Student: The target is a bacterial FMN reductase, with this sequence: MTAPLNIVAVSGGAYRPSRTLVLAEAILAGLAERVLATFRFVELSEIARPLGGALSRDELPEAVEEQLRAIENADLLVVASPVYRGSYPGLLKHLFDLVGMEALVDTPVLLAATGGSPLHALVIDHQLRPLFSFFQAITLPIGVYATEGDFSDYRVASEALKARIRLAVERAVPLLGVPELRKIA

The starting minibinder is: SSAAAKEKNEILIKLRRIRRRLIFRIRRAEKELKASGGDPEIEEEIEQLLEALEKVEEAILAVAEA

Tutor: All structures and binding effects here are computed predictions, with no experimental measurements behind them.

Student: What does N9H do in the first round?

Tutor: Predicted binding is improved. In the binder's first helix, N9 rests against target R69 and hydrogen-bonds to target E72 and N73. Histidine keeps the first two contacts, while binder R16 takes over bonding to N73 and binder R27 loses a bond to the target's G177 backbone. The ring may fit better against R69, though the contacts show no obvious gain. This becomes the parent sequence.

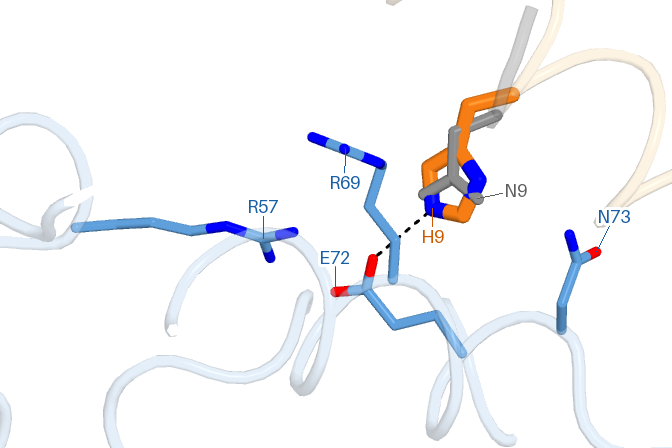
N9H is shown with the old side chain gray, the new one orange, and target R69, E72 and N73 blue. In every panel, a dashed line is a polar contact in that particular model; the text counts only contacts that most of the models share.

Student: What about H9Q/R19V/L53F/E58I?

Tutor: The predicted effect is strongly negative, so the parent sequence stays. The variant cannot be placed reliably on the target. Binder R19 normally forms a salt bridge with target D75 and bonds to the target's A3 backbone, which valine's side chain cannot do. That is a plausible cause, but binder H9 is also replaced. Binder L53 and E58, in the second helix, have little contact to lose.

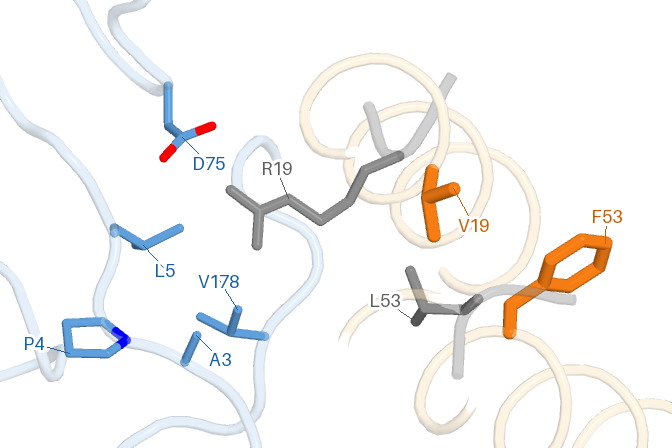
R19V and L53F are shown with target A3, D75 and V178.

Student: How does R17E/R19Y/I26R/I60V fare?

Tutor: Predicted binding is greatly reduced, with no dependable binding geometry. In the parent sequence, binder R17 bonds to the target's E102 backbone, while binder I26 and I60 touch target V178 and A3, respectively. The changes put a negative charge near acidic target residues, remove R19's salt bridge and bring charge to a hydrophobic contact. Any of these could contribute.

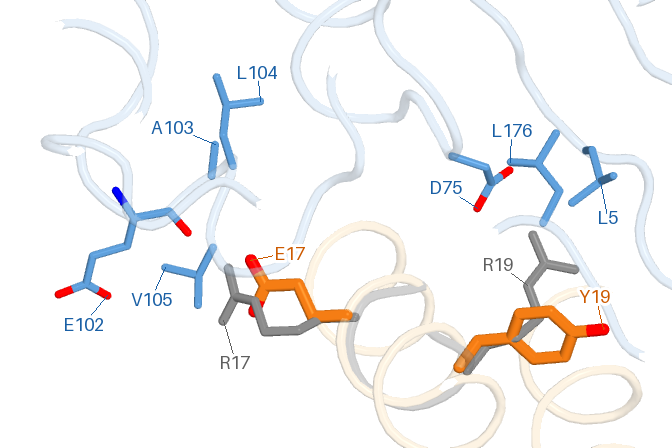
R17E and R19Y are overlaid on the parent sequence's pose, with target D75, E102 and V105.

Student: And L12N/R19N/E58I?

Tutor: This round reduces predicted binding. Binder N12 hydrogen-bonds to target N73, which leucine only grazes, and binder H9 replaces R16 as another partner for it. Binder position 58 remains out of contact. However, binder N19 holds neither target D75 nor A3, suggesting that the new bonds cannot make up for the arginine.

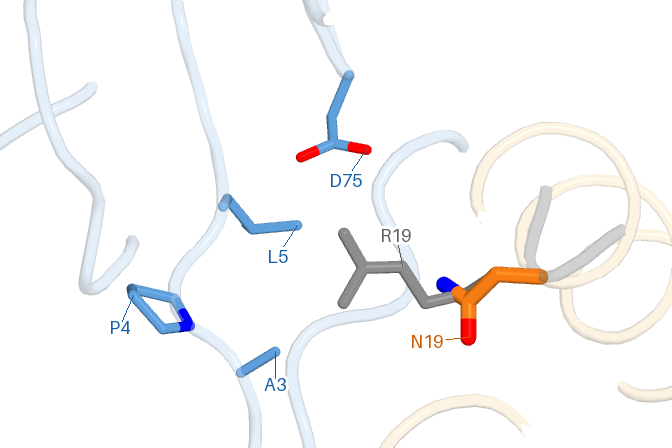
R19N is shown with target A3, P4, L5 and D75.

Student: What happens with R19I/R21Y/F24M/E57N?

Tutor: It has a large negative predicted effect, and the binder's placement becomes uncertain. Besides R19, it replaces binder R21, which pairs with target D106; binder F24, which lies against target I138 and L175; and binder E57, which meets target T2 and A3. Losing salt bridges to both aspartates probably hurts, but no change is isolated.

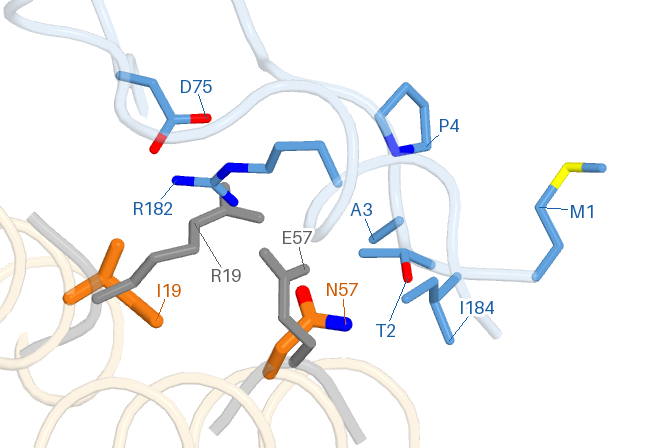
E57N and R19I are shown with target T2, A3 and D75.

Student: What does R17F do alone?

Tutor: Predicted binding is reduced. The binder's phenylalanine keeps contact with target V105 and adds target D106, but gives up the bond to the target's E102 backbone. A bulky, rigid ring may be a poor fit for this partly polar spot.

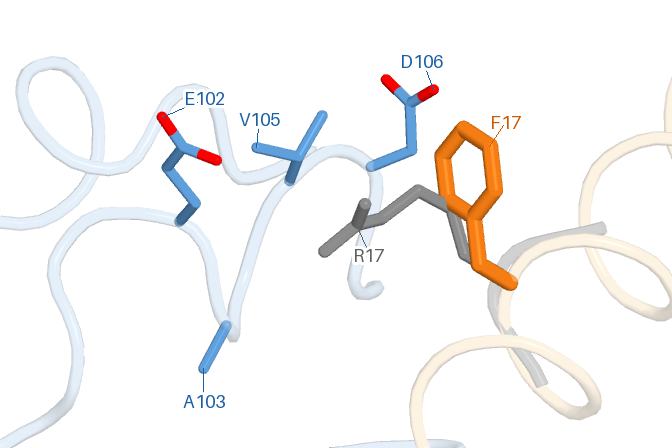
R17F is shown with target E102, V105 and D106.

Student: What about R20F/R21K/I26W?

Tutor: Predicted binding is essentially unchanged. Binder F20 trades arginine's backbone bonds for hydrophobic contact with target I138 and L175. Binder K21 preserves the salt bridge to target D106, and binder W26 reaches target P179 as well as V178. Elsewhere, binder R17 switches hydrogen-bond partners, while binder R19 loses its bond to target A3. Gains and losses seem to cancel, and the changes are not kept.

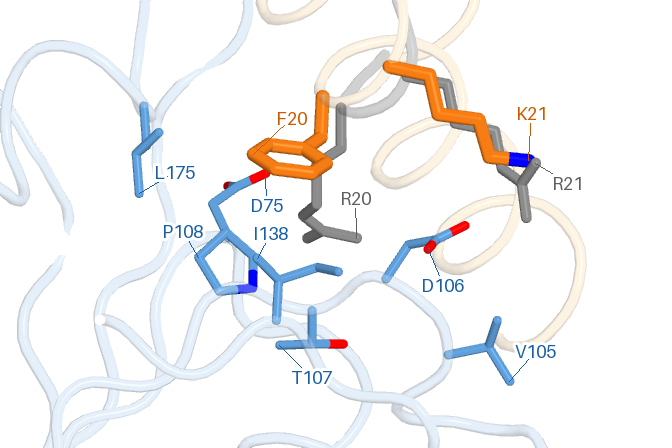
R20F and R21K are shown with target D106, P108, I138 and L175.

Student: How does I18Q/I23W/L33Y turn out?

Tutor: The predicted effect is positive, and all three changes enter the parent sequence. Binder I23 touches target G177, whereas tryptophan spreads across target L5, L176 and G177. Its broad ring plausibly suits those leucines, although binder I13, R20 and R27 each lose some packing. Binder positions 18 and 33 have no lasting target contact before or after, so W23 is the likeliest contributor, without being isolated.

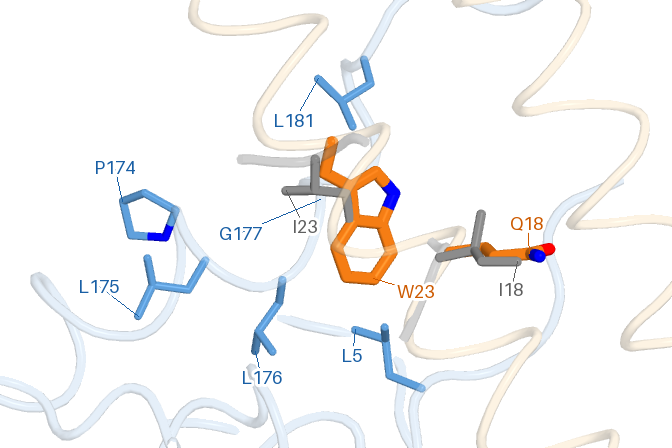
I23W and I18Q are shown with target L5, L176 and G177.

Student: And R20Y/R21K/L53I?

Tutor: Predicted binding is sharply reduced, and no trustworthy pose emerges. In this parent sequence, binder R20 pairs with target D75 and bonds to the target's D106 backbone. Tyrosine removes that charge, while binder K21 stays positive and binder L53 has no stable contact to lose. Yet F20 with K21 is tolerated in the earlier combination, so charge alone is an incomplete explanation; the surrounding sequence may matter.

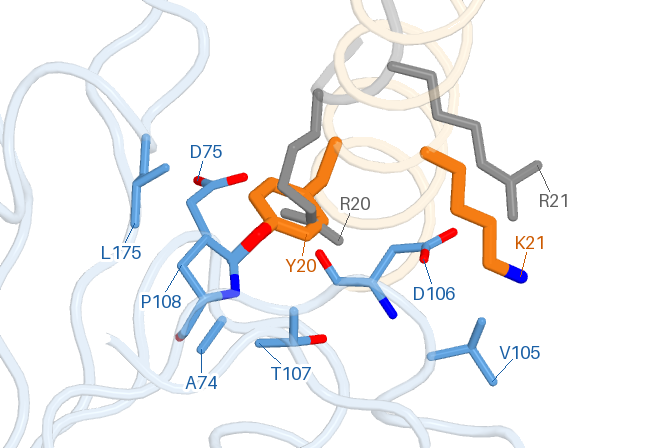
R20Y and R21K are shown with target D75, D106 and P108.

Student: What does R17L do?

Tutor: It leaves predicted binding about the same and is not carried forward. Binder R17's bonds to the target backbone at E102 and V105 give way to leucine contacts with target V105 and D106. Binder R20 picks up the V105 bond, and binder I13 regains target A3, which may compensate. Leucine seems easier to accommodate than phenylalanine, though the parent sequences differ.

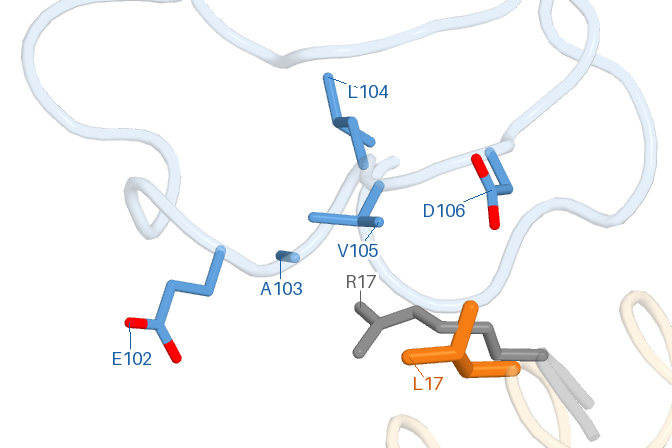
R17L is shown with target E102, V105 and D106.

Student: What comes of R17K/R19S/R20K/E57K?

Tutor: The predicted effect is strongly negative. Binder K17 and K20 still bond to the target backbone, but binder S19 loses target D75 and A3. At binder position 57, the backbone bond moves from target A3 to G177. The binder shifts, and its W23 leaves target L5. Every round replacing R19 so far reduces predicted binding, suggesting an anchor, although other changes always accompany it.

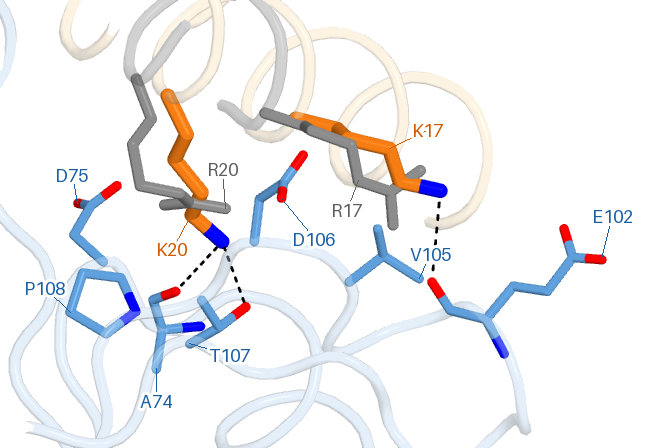
R20K and R17K are shown with target A74, E102, D106 and T107.

Student: How about F24R/E30V/Q48A/V56T?

Tutor: Predicted binding is improved, making this the parent sequence. Binder position 24 exchanges hydrophobic contact with target I138 and L175 for a salt bridge with target D106. Binder V30 meets target I184, where glutamate has no stable contact. Binder positions 48 and 56, in the second helix, stay off the interface. Both the charge pairing and the new hydrophobic contact could help, but their shares cannot be separated.

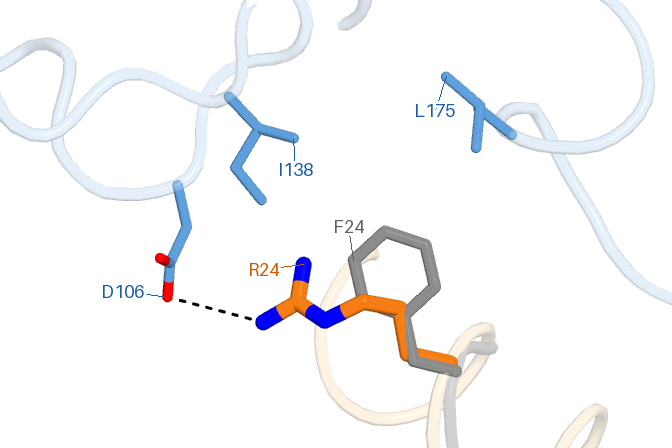
F24R is shown with target D106, I138 and L175.

Student: What is the effect of L50P?

Tutor: Predicted binding is roughly unchanged, and the parent sequence keeps leucine. Either residue touches target L181 from the binder's second helix. Proline generally strains helices, so this result says little about whether the binder would fold as well.

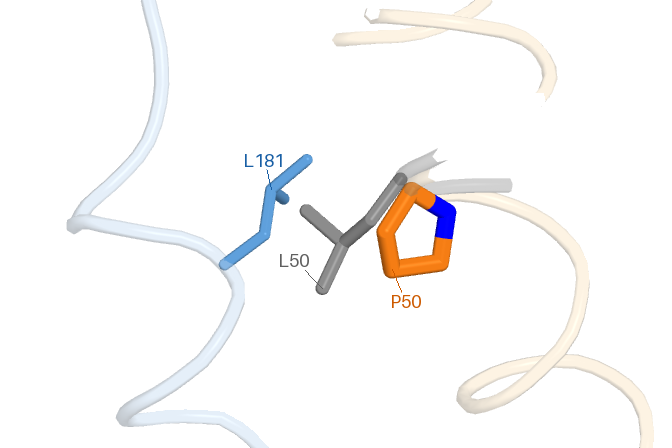
L50P is shown with target L181.

Student: And I26V?

Tutor: The predicted effect is negative. Binder I26 sits against target V178, while the shorter valine only brushes target V178 and L181. Binder W23 also loses target L5, and binder R27 loses its bond to the target's G177 backbone, present again in this parent sequence. Isoleucine's extra carbon may help seat this whole stretch.

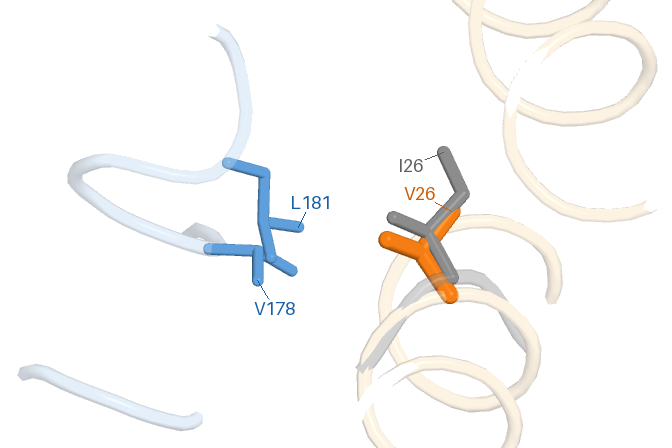
I26V is shown with target V178 and L181.

Student: What does E44A do?

Tutor: The predicted effect is about neutral, and the change is not kept. Neither residue at this position in the binder's second helix makes lasting contact with the target, which fits the result.

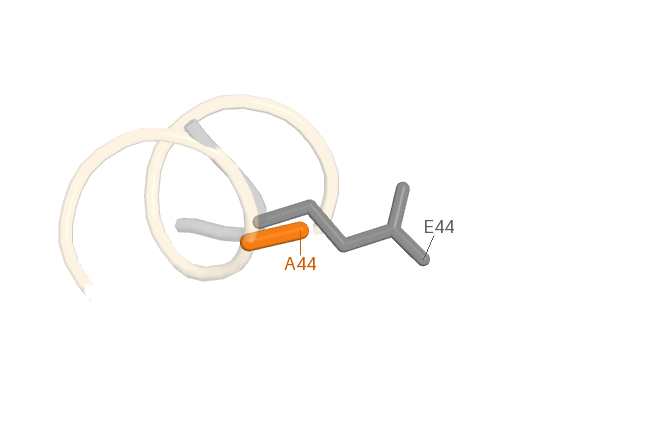
E44A is shown with no target residue near enough to draw.

Student: Which design is best overall?

Tutor: It carries N9H, I18Q/I23W/L33Y and F24R/E30V/Q48A/V56T. Its predicted binding is greatly improved over the start, and its interface is modelled with confidence: SSAAAKEKHEILIKLRRQRRRLWRRIRRAVKEYKASGGDPEIEEEIEALLEALEKTEEAILAVAEA

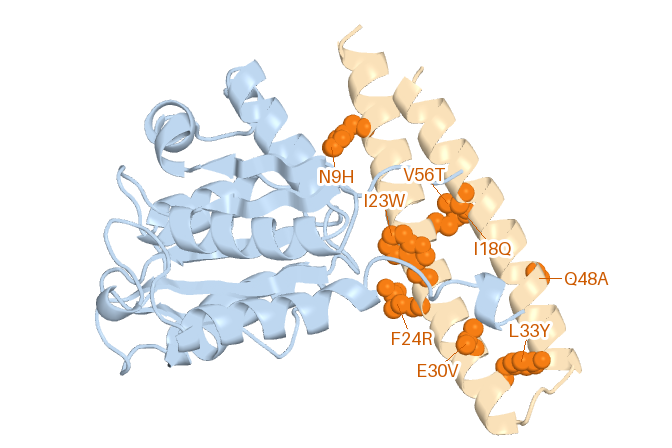
The final complex is shown with the target pale blue, the binder pale orange and the changed side chains as orange spheres.

Student: So what does this target want from a binder?

Tutor: The predictions favor an arginine-rich first helix facing the target's acidic residues and exposed backbone. Binder R16, R19 and R20 pair with target D75, binder R21 and R24 pair with target D106, and binder R17 and R27 bond to backbone. Near that helix's start, binder H9 and I13 meet target E72.

They also favor hydrophobic side chains along the target's C-terminal stretch: a broad ring at binder 23 against target L176 and nearby L5, something larger than valine at binder 26 against target V178, and valine at binder 30 against target I184. From the second helix, binder E57 supplies a backbone hydrogen bond and I60 and L61 supply packing at the target's N-terminus.

The predictions argue against replacing binder R19, shortening I26 or putting phenylalanine at 17, and they suggest caution with R20, whose replacement is tolerated in only one combination.